The target is the small ribosomal subunit protein bS16c of the diatom Thalassiosira pseudonana, or possibly one domain of it.

Target sequence: MLKLRLKRNGRKRQPAYRLVIMESTTRRNGRPVDEVGYYNPITKESYFNKEKIVKWLSYGVQPTETVFQLLKKSNLIEI

The binder is a nanobody, starting from this sequence: QWQLVESGGGLVQAGGSLRLSCTASGFTISDYNDGWYRQTAGNEREWVAFILAEGARLYADSVKGRFTISRDNAKNTVYLQMNSLKPEDTAVYYCATNVSYGGRAESYWGQGTPVTVSS

The predicted pose of the binder on its target:
């Protein structure tokens, strides 16, 4: 099952995340199918490629809970 | 077999409202991401709105604030409430359920329901 999830890309004490599409069975260091954004929780910088995110949602991809909350905070989704 | 049936389309004056329905059979609609699309003659289908399995909603910029997607799980039905309609909203509206399995993506589509907004 494909998921929209965060994948760690930063140093241990300075994490940065890529927002990626991955198989749920892929190991932590596995290669993502696509990258659709990033989020740095320290600097609060973020980027979300809405066109790509909508495309993958149209393929039935589901966000993880963490991504769901991030997209909600960024006003990309509504409740 | 999995089926989606749209209803609720029709002729309406600009500024008016319509509510579209999409009823699923053969599967539980709340298990998947569902969406509304629309298509005008000579153009590709345009995404309008999604409701995710967990309930979050997304809208195209052109309809945000005017359209609301919702789901009634007891009726296995997704709705699109369309308010403040404009002539440019004239299209055939399709609902779709999107499924991802085995590294493949599939979409199941209804037959479409036409909406005409007169000026």
């Amino acid at each position: 099952m494909l998921k929209l999830r965060l994948k760690r890309n930063g140093r241990k004490r300075q994490p940065a995340y890529r927002l990626v599409i991955m198989e749920s069975t892929t190991r932590r260091n596995g290669r993502p199918v696509d990258e659709v954004g990033y989020y740095n929780p320290i600097t609060k910088e973020s980027y979300f490629n809405k066109e790509k995110i909508v495309k993958w949602l149209s393929y039935g991809v589901q966000p993880t809970e963490t991504v769901f909350q991030l997209l909600k905070k960024s006003n990309l989704i509504e409740i | 077999q999995w089926q989606l049936v749209e209803s609720g389309g029709g002729l309406v004056q600009a500024g008016g409202s319509l509510r579209l329905s999409c009823t699923a059979s053969g599967f539980t609609i709340s298990d998947y991401n569902d969406g509304w699309y629309r298509q005008t003659a000579g153009n590709e289908r345009e995404w309008v709105a999604f409701i995710l399995a967990e309930g979050a909603r997304l809208y195209a910029d052109s309809v945000k604030g005017r359209f609301t997607i919702s789901r009634d799980n007891a009726k296995n039905t997704v709705y699109l409430q369309m308010n403040s309609l404009k002539p440019e909203d004239t299209a055939v509206y399709y609902c779709a359920t999107n499924v991802s399995y085995g590294g493949r993506a599939e979409s199941y589509w209804g037959q479409g329901t036409p909406v005409t907004v007169s000026s």

The site spans the target's helical residues K50, V54, L57, S58, Y59, E65 and F68, its loop from G60 to T64, and both ends of its chain. Numbering runs sequentially along each chain and follows no antibody scheme. All structures and binding effects here come from computation, not measurement.

Each candidate is built on the incumbent, the best design so far, and ranked against it. Edits carry forward only when a candidate becomes the incumbent. Target residues are always identified as such; all others belong to the binder.

The first candidate combines R57G in CDR2 with V99I in CDR3. R57 shares a backbone hydrogen bond with target E78, while V99 grazes target Y59 and G60. The predicted effect is slightly negative. No reliable binding pose emerges, so contacts cannot explain the decline.

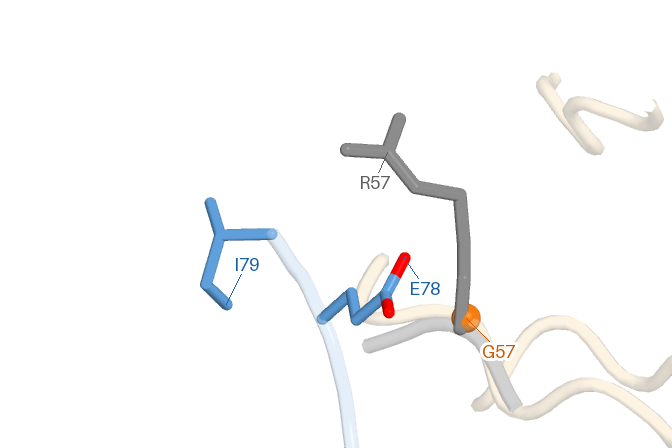
R57G beside target E78 and I79, with the old side chain in gray, the new in orange and the target's residues in blue. Throughout, dashed lines are the polar contacts of just the one model drawn; the text counts only contacts that most of the models share.

Next, R57A shortens the same side chain, and S100L replaces a CDR3 serine resting on target G60. The predicted effect is neutral. A57 keeps the backbone bond, which evidently needs no arginine. L100 lies against target Y59 and bonds to it backbone to backbone, without a net gain for the pair.

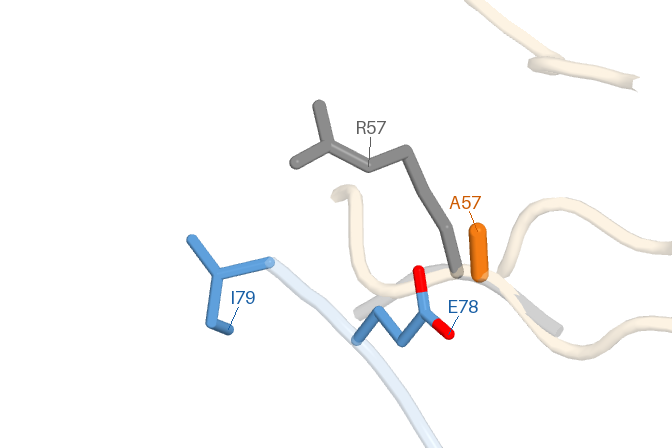
R57A beside target E78 and I79.

R57W and S100M put bulky side chains at those same contacts with target E78 and G60. Here the predicted effect is negative. The binder's placement is uncertain; tryptophan may be hard to accommodate, but its effect cannot be separated from methionine's.

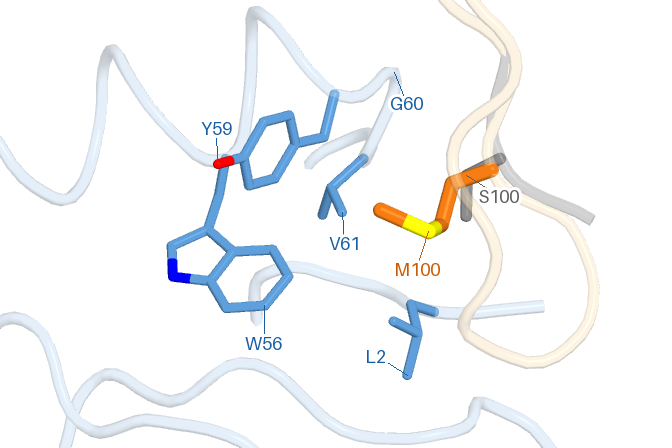
S100M with target L2, W56, Y59, G60 and V61.

A56G removes a CDR2 methyl group touching target F68 and I77, while R57T changes the partner of target E78. The predicted effect is positive, making this the incumbent. G56 has little contact, but T57 keeps the backbone bond and adds another to the main chain of target E78. L52 also reaches target F68, although N98 loses its bond to target S58. Threonine's hydroxyl, held close to the backbone, plausibly suits the pairing, and glycine may let the loop settle.

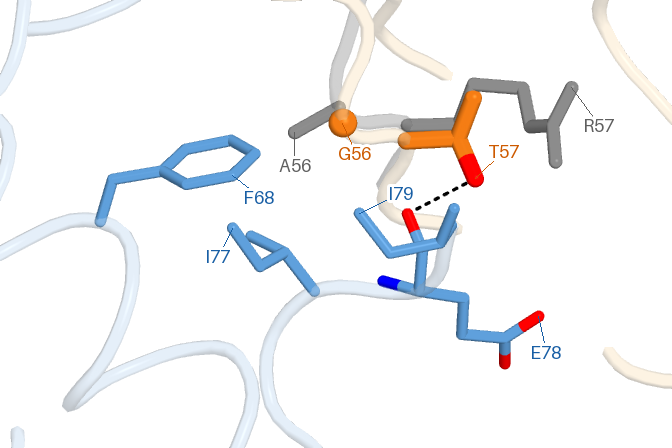
A56G and R57T with target F68, I77, E78 and I79.

F50T and L58Y alter two hydrophobic CDR2 residues. F50 covers target V54, L57 and S58, and L58 meets target L57, L76 and I77. Their predicted effect is negative, with no dependable pose. Threonine probably covers less of the nonpolar patch, while tyrosine may overfill leucine's space.

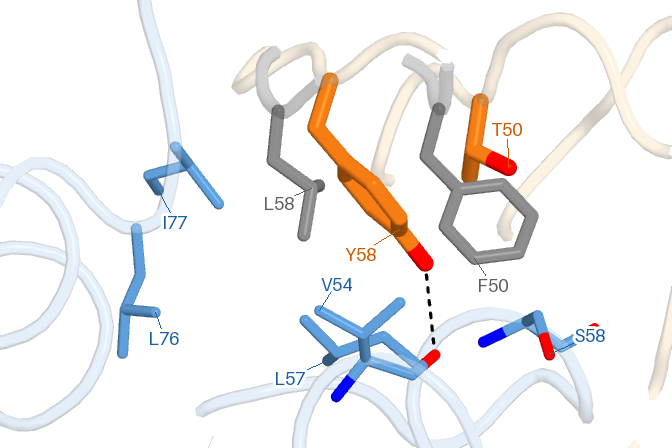
F50T and L58Y with target V54, L57, S58, L76 and I77.

F50W enlarges the ring over that target helix, and G55K adds a long side chain where glycine only brushes target E78. The predicted effect is strongly negative. The complex cannot be modelled reliably. A larger ring may not fit, or CDR2 may depend on glycine's backbone freedom.

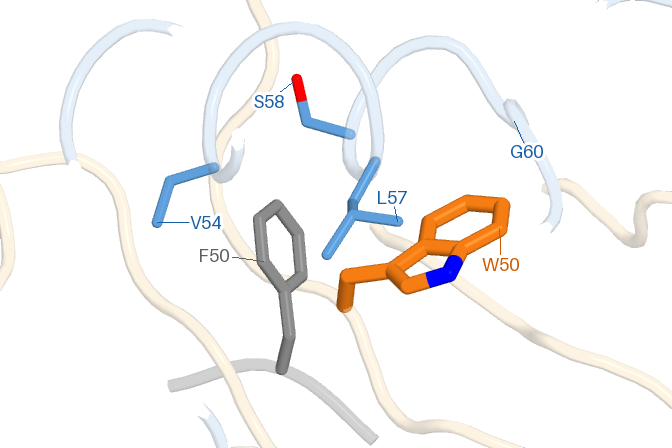
F50W with target V54, L57, S58 and G60.

N33E replaces a CDR1 residue bonded to the backbone of target V61, and E54I replaces a CDR2 glutamate lying on target F68. With a positive predicted effect, this candidate becomes the incumbent. E33 rests on target L57, and I54 on target E65 and F68. Framework Y37 gains a bond to target S58, while D31 loses one to target Q62 and L52 leaves target F68. Isoleucine plausibly suits an aromatic and an acidic neighbor better than glutamate does, though neither edit is tested alone.

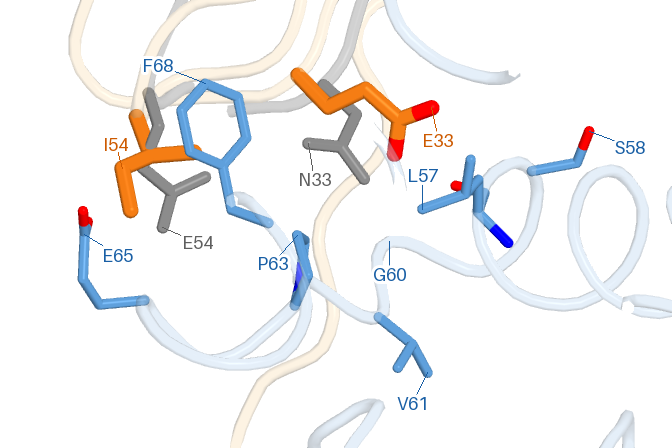
N33E and E54I with target L57, V61, E65 and F68.

I54W enlarges the side chain on target E65 and F68, and N98Q lengthens the CDR3 amide against target S58. The predicted effect is negative by a wide margin. Without a trustworthy pose, crowding at either position is only a guess.

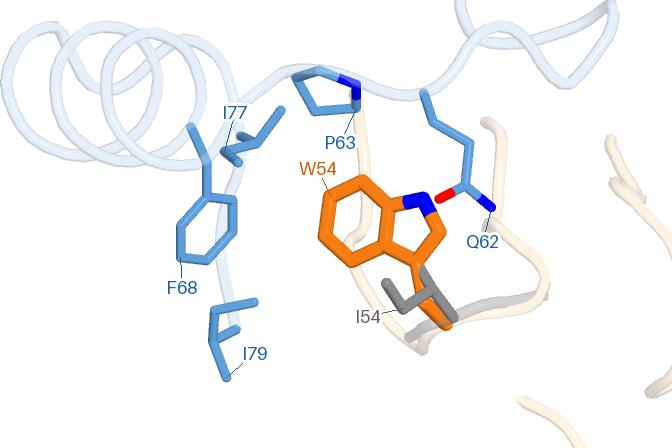
I54W with target Q62, P63, F68, I77 and I79, the old binder overlaid on the new pose.

E33N restores asparagine beside target L57, while I54S shrinks the residue on target E65 and F68. The prediction is essentially unchanged, so the incumbent stays. N33 bonds to the backbone of target L57 and V61, and S54 retains only target F68. Better hydrogen bonding at one position may offset poorer packing at the other.

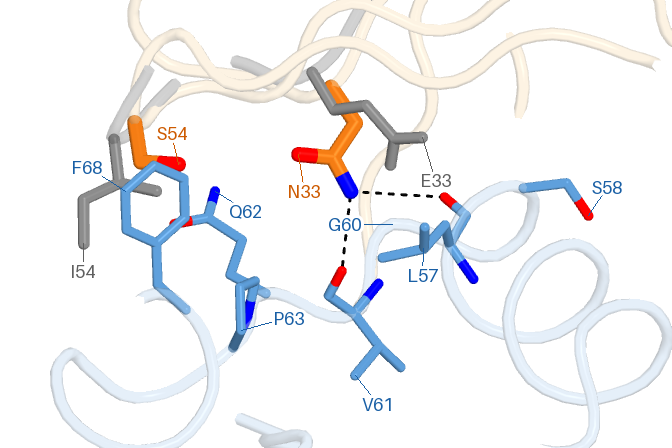
E33N and I54S with target L57, V61, P63 and F68.

I54S, at the same contact, is now paired with N98H, which places a ring against target S58. This time the predicted effect is strongly negative, and no pose is convincing. Serine may cost packing that nothing here repays, but histidine's share is unknown.

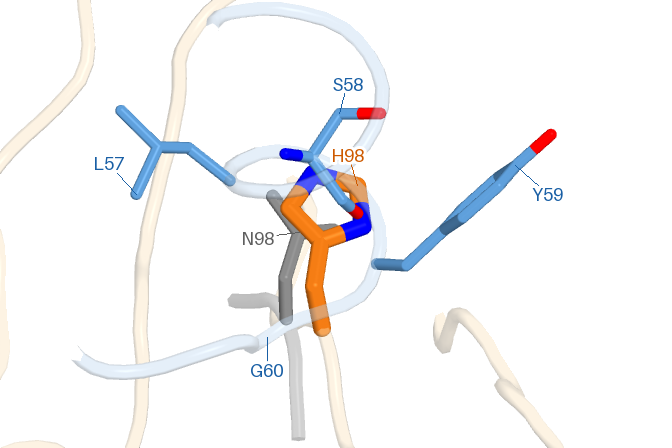
N98H with target L57, S58, Y59 and G60.

E33F makes the neighbor of target L57 aromatic, and I54N makes the neighbor of target E65 and F68 polar. A large negative effect is predicted, with the binding geometry unresolved. Both edits may be mismatched: phenylalanine's ring cannot hydrogen-bond to backbone carbonyls, and asparagine offers little nonpolar surface.

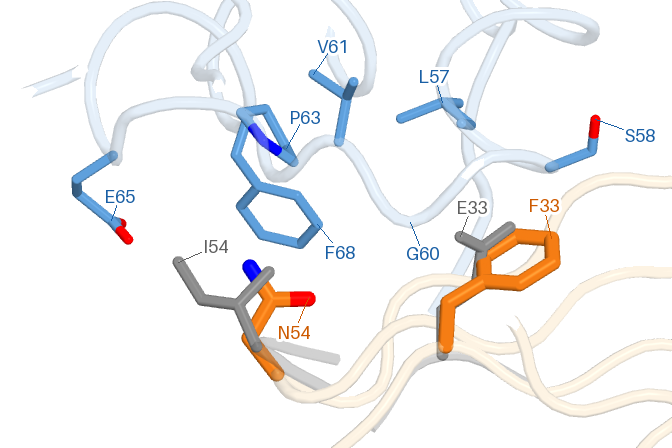
E33F and I54N with target L57, V61, E65 and F68.

L52I reshapes a CDR2 leucine touching target L57 and P63, and S100Y enlarges the serine on target G60. Together their predicted effect is neutral. I52 now touches target P63 and F68, Y100 spreads over target L2, Y59, G60 and V61, and I54 leaves target E65. A broader contact need not be a more favorable one.

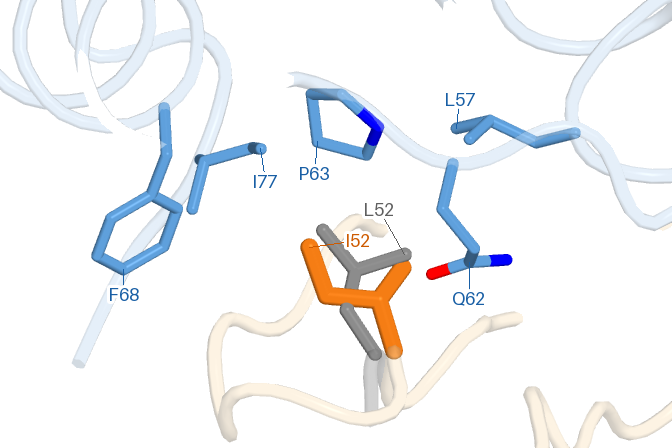
L52I with target L57, Q62, P63, F68 and I77.

E33Q and N98Q put glutamine at the contacts with target L57 and S58, respectively. The predicted effect is negative. Q33 bonds to target Q62 and the backbone of target L57, and Q98 touches target S58 and G60. However, Y37 loses its bond to target S58 and W47 leaves target K50, so framework losses may outweigh local gains.

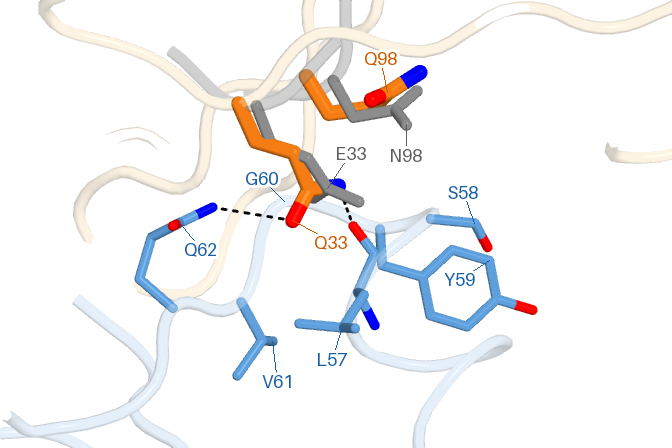
E33Q and N98Q with the target stretch from L57 to Q62.

L58T shortens the leucine against target L57, L76 and I77, while A105V enlarges a CDR3 alanine on target Y59. For this pair the predicted effect is strongly negative. T58 only skims target V54 and L76, and V105 scarcely reaches target Y59. Lost hydrophobic packing is the likely cause, though both edits could contribute.

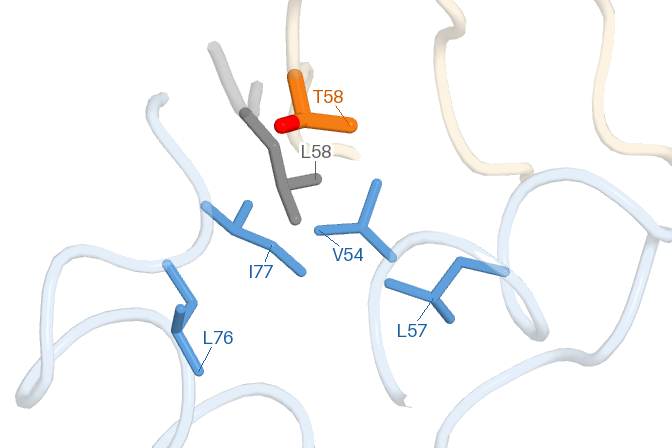
L58T with target V54, L57, L76 and I77.

T57R removes the hydroxyl beside target E78, and N98W replaces the asparagine on target S58. The predicted effect is negative, and large. R57 keeps the backbone pairing but directs its other bond to target I79. W98 bonds to the backbone of target S58 and covers target S58 and Y59. Meanwhile F50 leaves target V54 and I54 leaves target E65, suggesting that the larger residues unseat CDR2.

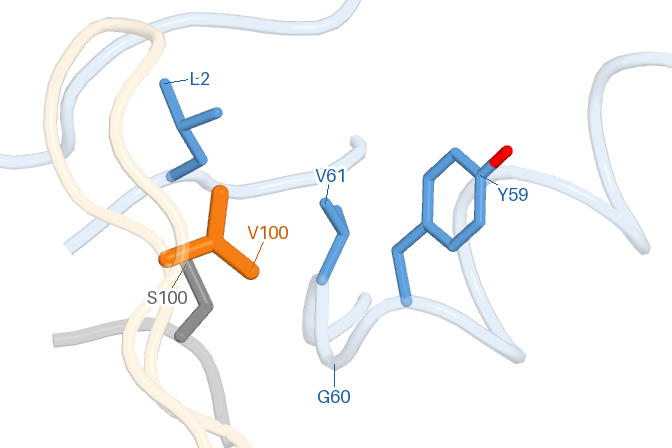
S100V with target L2, Y59, G60 and V61.



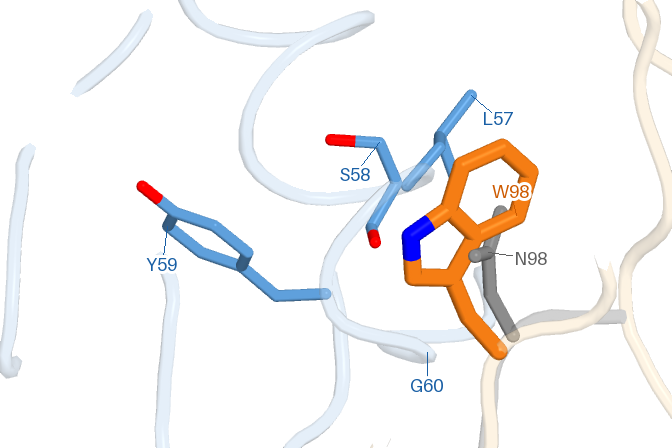
N98W with target L57, S58, Y59 and G60.

N98H and S100D change the CDR3 residues resting on target S58 and G60. The predicted effect is strongly positive, and both edits pass into the incumbent. These contacts persist, while H98 adds a hydrogen bond to the backbone of target S58 and D100 adds one to that of target L2; Y37 gives up its bond to target S58. Aspartate is well suited to accepting a bond from a backbone NH and may anchor the loop. Because N98H fares badly alongside I54S, its value appears to depend on context.

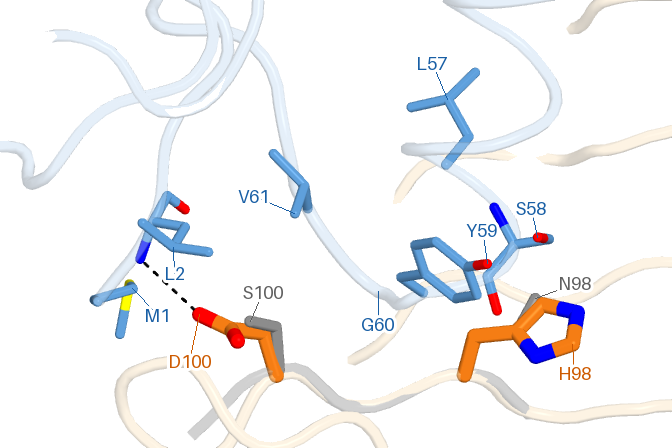
N98H and S100D with target M1, L2, S58 and G60.

E33N replaces a glutamate that now touches target L57 and bonds to target Q62, while G102D replaces a CDR3 glycine just within reach of target M1 and E23. A slightly positive predicted effect makes this the incumbent. N33 keeps the bond to target Q62 and adds bonds to the backbone of target L57 and V61, probably because an amide can donate hydrogens where a carboxylate cannot. D102 bonds to the backbone of target M1, but repulsion from nearby target E23 may limit the gain.

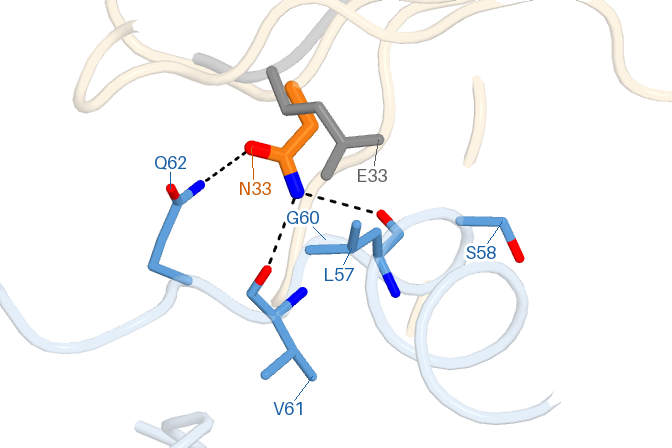
E33N with target L57, S58, G60, V61 and Q62.

V99I enlarges the valine grazing target Y59 and G60, and A105L enlarges the alanine on target Y59. The predicted effect is mildly negative. Neither larger side chain finds a new partner, while D100 leaves target G60 and D102 loses its bond to target M1. The added bulk may nudge CDR3 out of place.

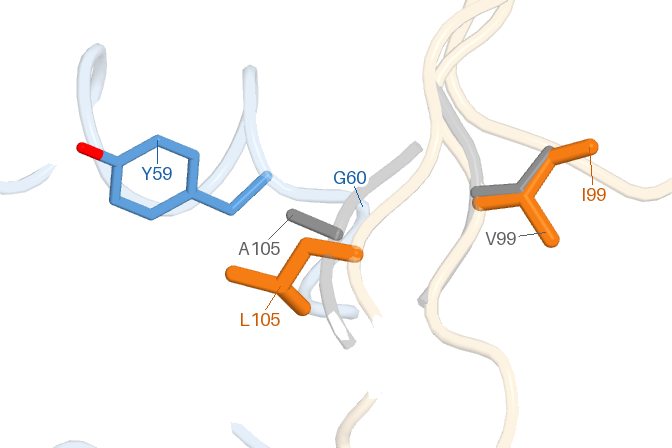
V99I and A105L with target Y59 and G60.

The best design in the series therefore carries E54I, A56G, R57T, N98H, S100D and G102D, with asparagine back at position 33. It ranks far above the start in predicted binding, and its interface is modelled with confidence.

Final sequence: QWQLVESGGGLVQAGGSLRLSCTASGFTISDYNDGWYRQTAGNEREWVAFILAIGGTLYADSVKGRFTISRDNAKNTVYLQMNSLKPEDTAVYYCATHVDYDGRAESYWGQGTPVTVSS

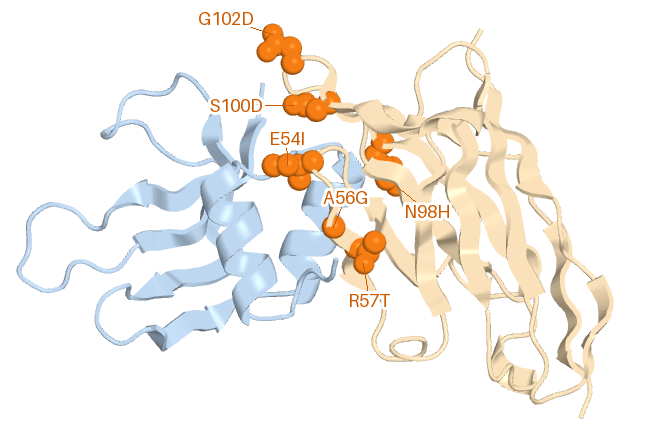
The whole final complex, with the target in pale blue, the binder in pale orange and side chains that differ from the start as orange spheres.

Against this target, the predictions favor a hydrophobic center of closely fitted side chains. F50, L52 and L58 surround target L57, W47 covers target K50 and V54, and I54 lies on target P63, E65 and F68. Every candidate altering F50 or L58 ranks lower, although each also carries a second edit.

Around that center, they favor compact polar side chains that reach the target's backbone: N33 for target L57 and V61, T57 (alongside G56) for target E78, and H98 together with D100 for target S58 and L2. D102 adds a bond to target M1, with less certain benefit. Framework D61 and K64 complete the rim through salt bridges to target K50 and E78, respectively.

The predictions discourage shrinking the hydrophobic center or adding bulk simply to gain contact. Candidates with tryptophan at 50, 54, 57 or 98, phenylalanine at 33, glutamine at 98, or larger residues at 99 or 105 all rank lower. What they favor is snug nonpolar packing in the middle and well-placed hydrogen bonds at the edges.